Sequence changes in a minibinder against an actinomycete Nudix hydrolase domain

The starting design is an 81-residue minibinder that lies against a Nudix hydrolase domain-containing protein from Actinomycetes. All structures are computed, and the effect of each change is inferred from the predicted interface rather than measured.

Target: MEYQLPISVKLVVDYHGRVPLLRNERDEWELPGGKLEPGETPEEGVCREVAEELGLTVASVDIIDSWVYEITPVRHVFVVSYGARYRDAEDLVYSAEHKELGVFGYDEVAALPMPEPYKRTIDRWRRRLG

Starting binder: MKEKTERLIFLIEDDETGEVLRLVVEITASEGSDTVKIRIGNSDPIEVEPDDVNDALAYAFHSGIRKFNSKYREKIREILR

Predicted starting complex, target first:
Amino acid sequence: MEYQLPISVKLVVDYHGRVPLLRNERDEWELPGGKLEPGETPEEGVCREVAEELGLTVASVDIIDSWVYEITPVRHVFVVSYGARYRDAEDLVYSAEHKELGVFGYDEVAALPMPEPYKRTIDRWRRRLG
Amino acid sequence: MKEKTERLIFLIEDDETGEVLRLVVEITASEGSDTVKIRIGNSDPIEVEPDDVNDALAYAFHSGIRKFNSKYREKIREILR
């Protein structure tokens, strides 16, 4: 079997003990991130996307997880998630490309309309931070 | 019949040119083997335990991206002269 896998890099940002998320056009919450570009490392790509989407400069990220996500029975994406802990005082500034910015406590995540793999990777990052 | 191979083709699109670059990863399981082979591009396969396949795929992905970027940067230097 053969899978054609565009690559999406996603970041779980611990923003002062909460998680910034973006509402997409399907009215679901998603992690900030996007498509990997040629010439950048996955870490560079996810930091670029987060700067564009949240206005944050993240110095370093750690890999959390990866999975193949089924968009439709014939469309799949390879998702790689990273984590960061943001401690600076910068305010969040989200891009007009998304409908809404939400900043949630970790305990609120389970009830959000959001794919289960995103919820799982957020929980894994929380556990790693302690 | 004794082996089953899955192919993962990672797609990296250049937004400016529309060119789609491909990184192929093959995963092969063999009847009677306790390990799985993972091959990145045309490299030699590595053998991993089934429990380690996800970590190996993440490693293969990052390793493959680094090799791809080195070749891409060489091409860009040649064009820019």

The binder's first strand pairs with the target's N-terminal strand through backbone hydrogen bonds to M1, Y3 and L5. Its helix sets F61 against target I7, P42, F78 and V80, then runs past the target loop from L36 to T41. Each design is compared with the baseline, the best sequence up to that point, initially the starting one.

L11F+E13Q+H62Y+R73Q is expected to weaken binding, and the baseline stands. The variant has no reliable placement, so its contacts are unknown. Binder E13 gives up the charge that pairs with target K35, and tyrosine may fit poorly where binder H62 hydrogen-bonds to target Y82.

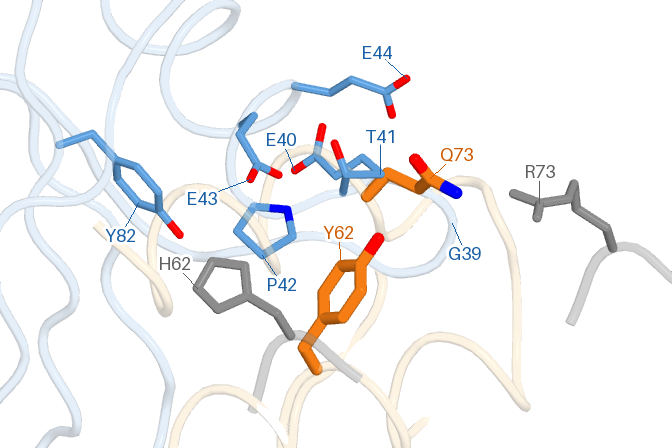
H62Y and R73Q overlaid on the baseline pose near target G39 to E44 and Y82, with old side chains gray, new ones orange and target residues blue. Here and below, any dashes link polar atoms that lie close in one sampled model; the text follows the consensus of the predictions, so the two can differ.

Introduced into the binder, R7Y+Y59K+H62N+N69Q improves predicted affinity and becomes the baseline. Binder Q69 hydrogen-bonds to the backbone of target E37 as well as G39 and E40, plausibly because glutamine reaches farther than asparagine. Binder N62 keeps the bond to target Y82, and K59 grazes target I63. The gain comes even though binder Y7 loses arginine's strand pairing and salt bridge to target E2.

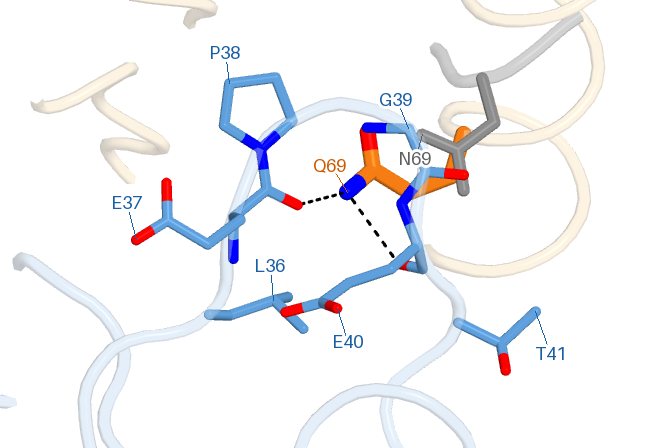
N69Q beside target L36 to T41.

The Y7R+L11E+I65M variant's computed affinity increases, and all three changes are kept. Binder R7 recovers its backbone bonds to target M1 and Y3 and its salt bridge to E2, a plausible source of the gain. Binder E11 retains the backbone bond to target L5 with less packing than leucine, while M65, like isoleucine, rests against target L36 and P42.

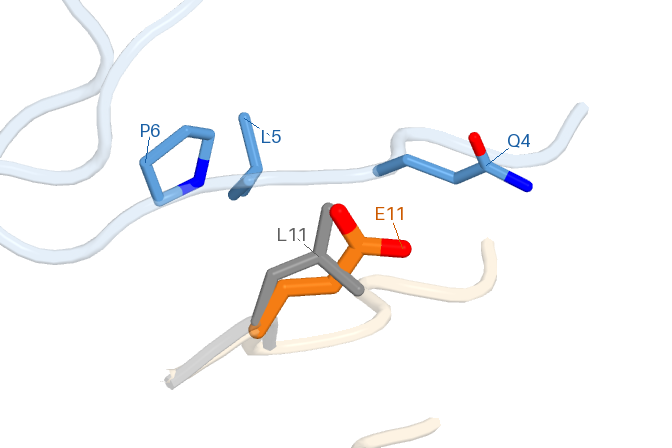
L11E beside target Q4, L5 and P6.

I9V+S70K+K71A amounts to a predicted upgrade and is carried forward. The longer lysine at binder position 70 settles against target T41, which serine only brushes. Binder V9 preserves isoleucine's contacts along the target strand, and position 71 stays off the interface. The T41 contact may help, although it is not tested alone.

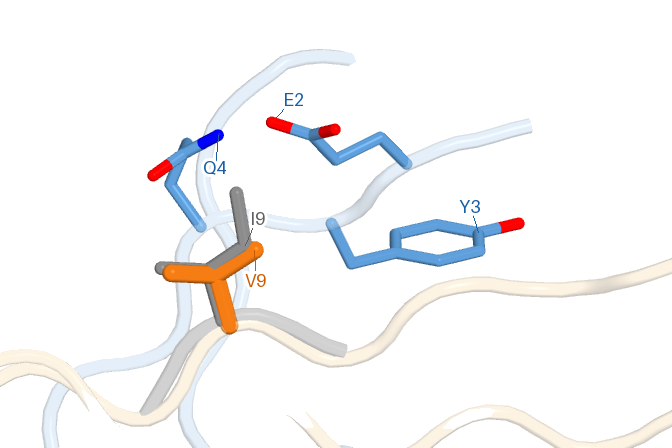
I9V beside target E2, Y3 and Q4.

E26D+E49D+D55E probably impairs binding, according to the prediction, and is dropped. Binder E55 adds a salt bridge to target R128 alongside the one to R124, and N54 bonds to target S66, while positions 26 and 49 remain out of contact. Elsewhere, binder R7 and D15 lose their salt bridges to target E2 and K35, and L21 leaves target P38. These losses may outweigh the gains.

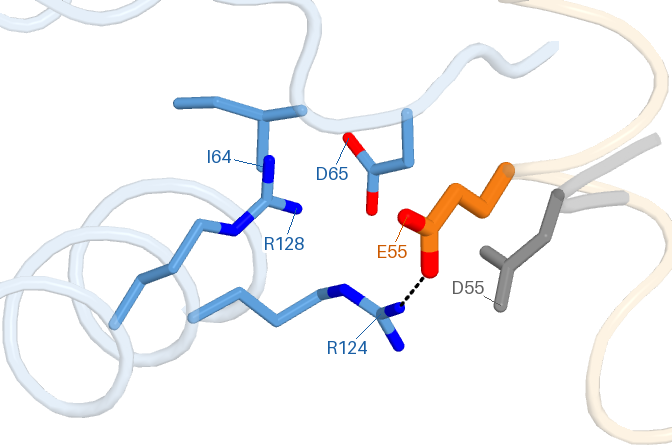
D55E near target I64, D65, R124 and R128.

D15W+D55E+A58F is expected to weaken binding greatly and is rejected. No dependable complex emerges. Binder A58 lies close against target I63 and D65, where a phenyl ring may not fit, and tryptophan cannot replace the salt bridge from binder D15 to target K35.

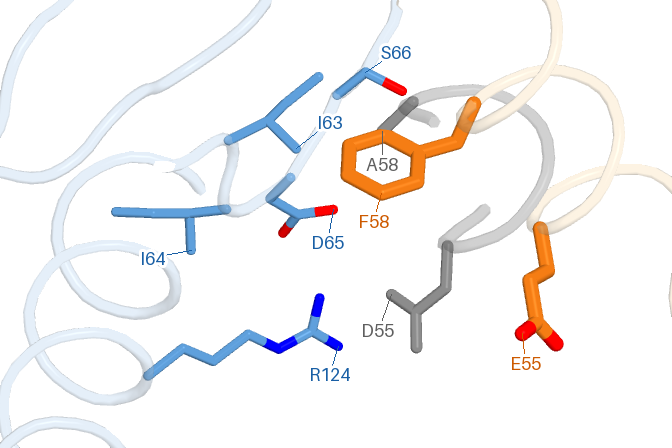
A58F and D55E near target I63 to S66 and R124.

In the binder, I12L+D14N+L57F+N62L severely compromises modelled affinity, so the baseline holds. The binding mode is unresolved. Leucine cannot make the hydrogen bonds from binder N62 to target E43 and Y82. The other changes alter binder residues that touch target I7, L36 to P38 and F78, so several faults are possible.

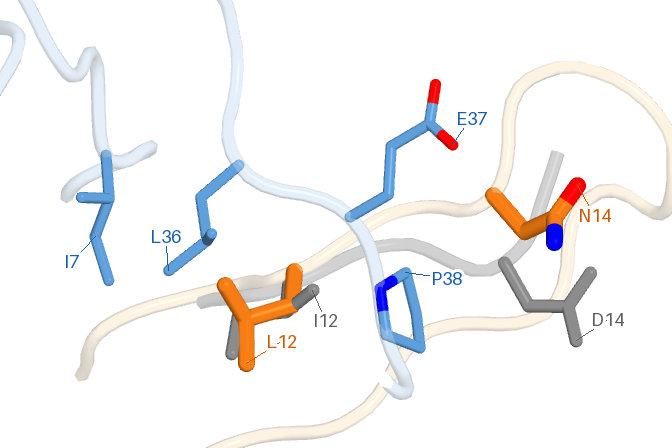
I12L and D14N near target I7, L36, E37 and P38.

The D14R+A58K+Q69T+R73S variant's predicted affinity falls sharply, and it is discarded without a credible pose. Threonine is probably too short to reproduce binder Q69's bonds to the target loop, and serine forfeits binder R73's salt bridge to target E44. Long, positively charged side chains also replace binder D14 and A58, both already in contact with the target.

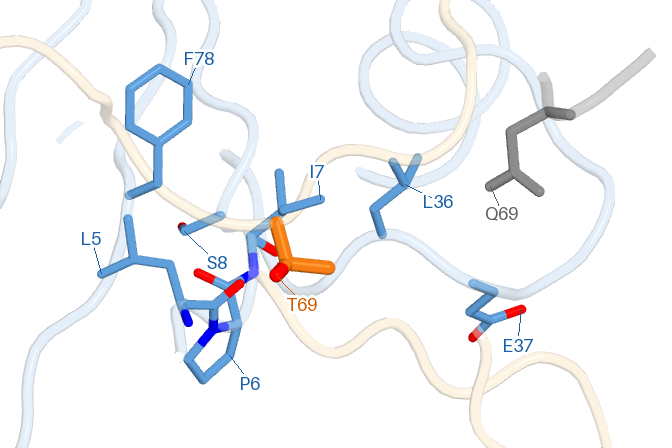
Q69T overlaid on the baseline pose, with target L5 to S8, L36, E37 and F78.

E11D+D14E+R22N+Y72D represents a large predicted downgrade and is not kept. Its position on the target is uncertain. Aspartate removes the ring of binder Y72 from target P38 and G39 and brings negative charge toward a loop containing E37 and E40. That may matter more than the changes at binder 11 and 14, which keep their charge, or at 22, which only skims target Q4.

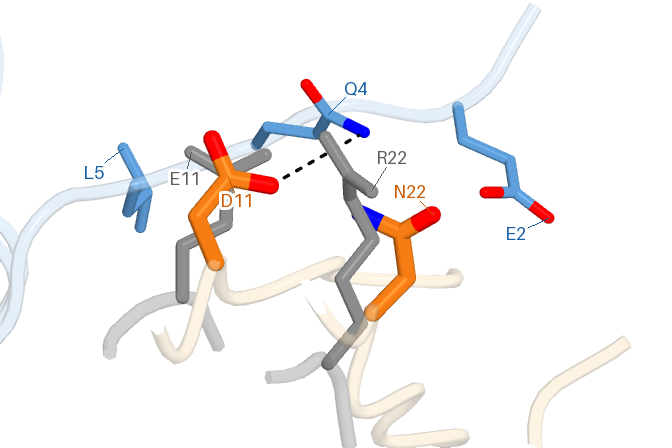
E11D and R22N near target E2, Q4 and L5.

E11L+N62L+Q69N probably impairs binding severely, as modelled, and the baseline is unchanged. Again no firm pose is found. Two changes restore starting residues, including the shorter amide at binder position 69. N62L appears in a second unsuccessful design, consistent with a need for a polar group facing target Y82, though it is never isolated.

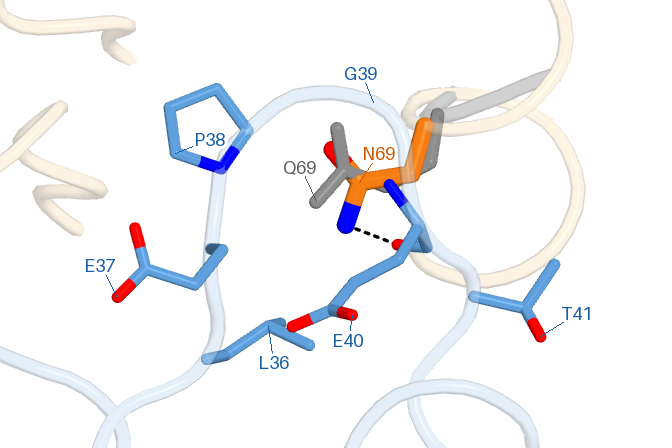
Q69N beside target L36 to T41.

R7F+V9I+E11H+K59W is expected to weaken binding substantially and is set aside. Binder F7 keeps the backbone bond to target Y3 but loses the one to M1 and the salt bridge to E2. Binder I9 matches valine's contacts, H11 adds packing with target L5 and P6, and W59 leans on target I63. The added packing apparently fails to offset a looser strand end.

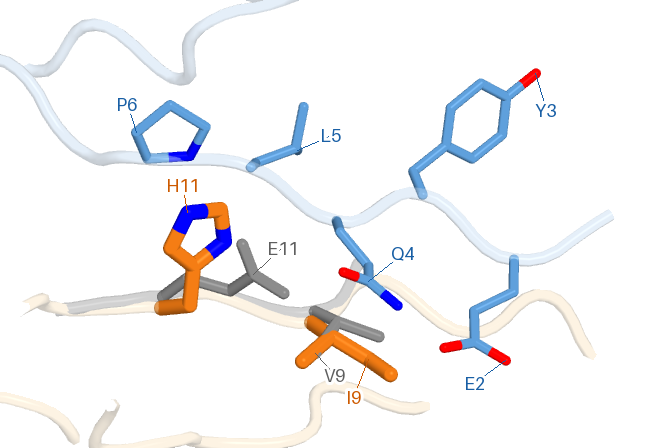
V9I and E11H along target E2 to P6.

Introduced together, R7D+N54D+R66Y greatly reduces computed affinity and is rejected. The model cannot place this binder with confidence. Aspartate at binder position 7 would face target E2 with like charge, and tyrosine removes binder R66's salt bridge to target E43. All three changes make the binder more negative against an acidic surface, which may explain the result.

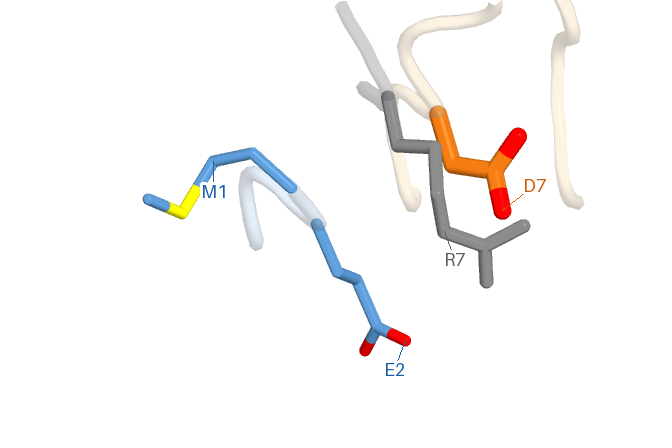
R7D beside target M1 and E2.

The R7Q+L57H+F61W variant's predicted affinity drops steeply, leaving the baseline in place. Binder Q7 retains the strand pairing but loses the salt bridge to target E2, and H57 still meets target F78. Binder W61 adds contact with target L36 and a hydrogen bond to Y82, yet binder L8, D55 and N62 lose their links to target L5, R124 and E43, respectively. The larger ring may be displacing its neighbours.

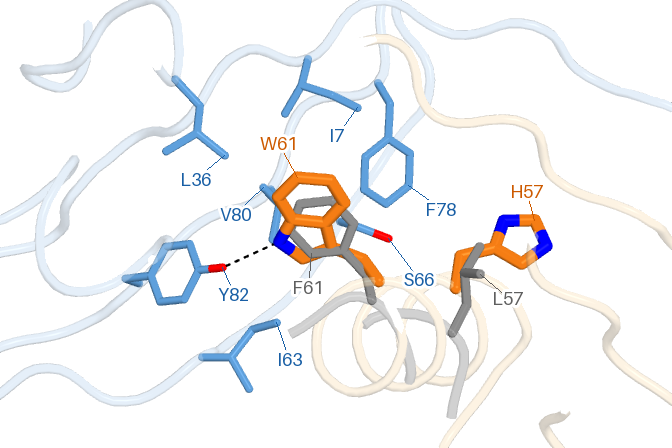
F61W and L57H near target I7, L36, I63, S66, F78, V80 and Y82.

R39K+D55E+F68V counts as a predicted upgrade and becomes the baseline. Binder E55 pairs with target R128 in place of R124, N54 hydrogen-bonds to target S66, and K59 closes against target I63. Binder positions 39 and 68 make no lasting contact, while E11 and D15 lose their hold on target Q4, L5 and K35. D55E also occurs in two rejected designs, so its value may depend on the accompanying changes.

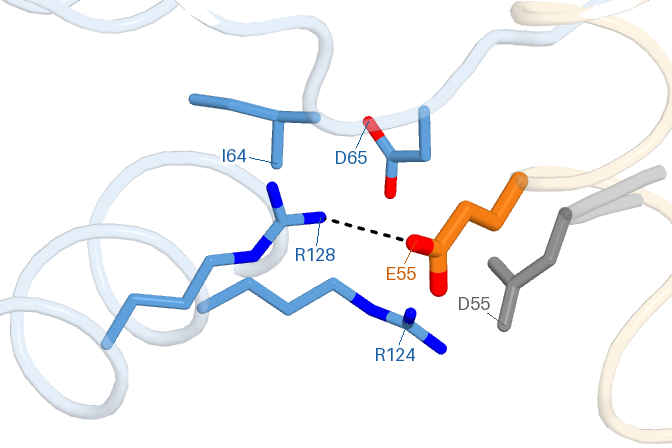
D55E with target I64, D65, R124 and R128.

V25I+I40A+R66T+I79L probably improves binding, by the prediction, and is retained. Only position 66 touches the target, and there threonine keeps contact with target T41 while giving up the salt bridge to E43. Binder E11 gains a hydrogen bond to target Q4 and F61 reaches target L36, but V9, I12 and L57 each lose some packing. The contacts do not clearly explain the gain.

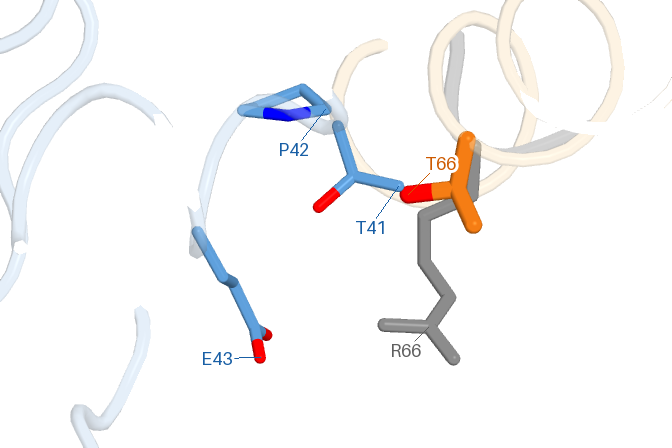
R66T beside target T41, P42 and E43.

N54L+A58Q+N62R is expected to weaken binding and is not adopted. Binder L54 loses contact with target S66, although Q58 makes its own hydrogen bond there. Binder R62 forms a salt bridge with target E43 but leaves I63 and Y82, and K59 also loses target I63. The new charge pair appears to be a poor trade for asparagine's close fit.

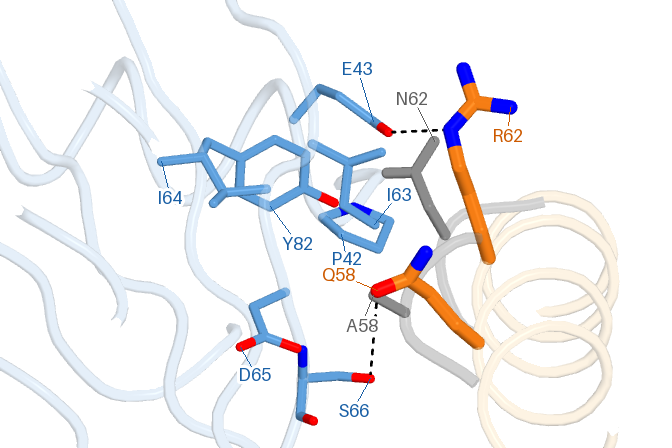
A58Q and N62R near target P42, E43, I63 to S66 and Y82.

Placed in the binder, V9W+L57N+Q69H markedly lowers predicted affinity, and the baseline remains. Binder H69 bonds to the backbone of target E40 but no longer to E37 or G39, and nearby binder Y72 loses target P38. Binder W9 keeps the strand pairing while shifting from target E2 to Q4, and position 57 stays marginal. A weaker grip on the loop is a plausible cause.

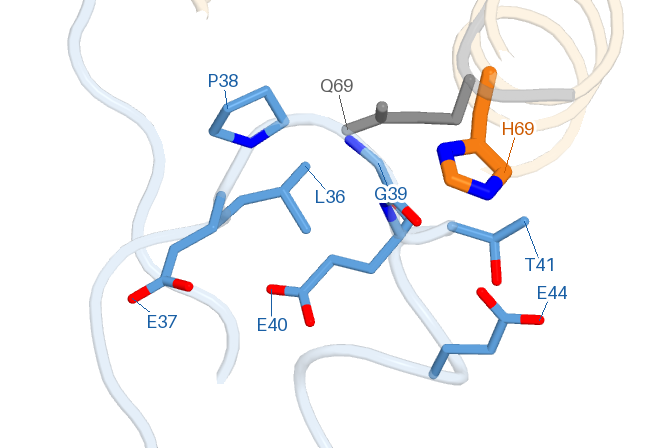
Q69H beside target L36 to T41 and E44.

The best design overall is the one produced by V25I+I40A+R66T+I79L, which includes the earlier retained changes. Its interface is confidently modelled, and it is predicted to bind far better than the start.

Final binder: MKEKTERLVFEIEDDETGEVLRLVIEITASEGSDTVKIKAGNSDPIEVEPDDVNEALAKAFNSGMTKVQKAYREKIRELLR

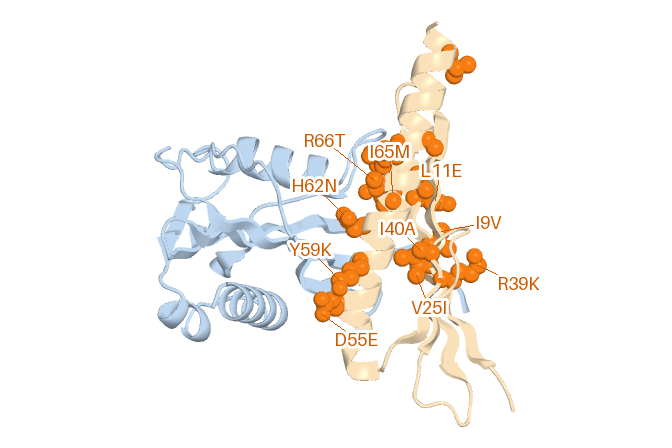
The final complex, with the target pale blue, the binder pale orange and side chains that differ from the start as orange spheres.

Because changes are always tested in groups, individual preferences remain inferences. The predictions favor a binder strand paired with target M1 to L5, with arginine at position 7 to meet target E2 and a compact branched residue at 9. Binder F10, I12 and F61 supply nonpolar cover for the patch around target I7, L36, P42 and F78.

On the helix, they favor N54 and a small residue at 58 beside target D65 and S66, and asparagine at 62 to hydrogen-bond with target E43 and Y82. At the target loop, binder Q69 offers an amide with the reach to bond to the backbone of E37, G39 and E40. Around it, binder Y72 covers target P38, K70 lies against T41 and R73 pairs with E44.

The predictions argue against negative charge facing target E2 or the acidic loop, larger side chains at binder 58 and 61, leucine or arginine at 62, and replacing Q69. Extra packing or an added salt bridge does not reliably improve predicted binding when established contacts are lost elsewhere.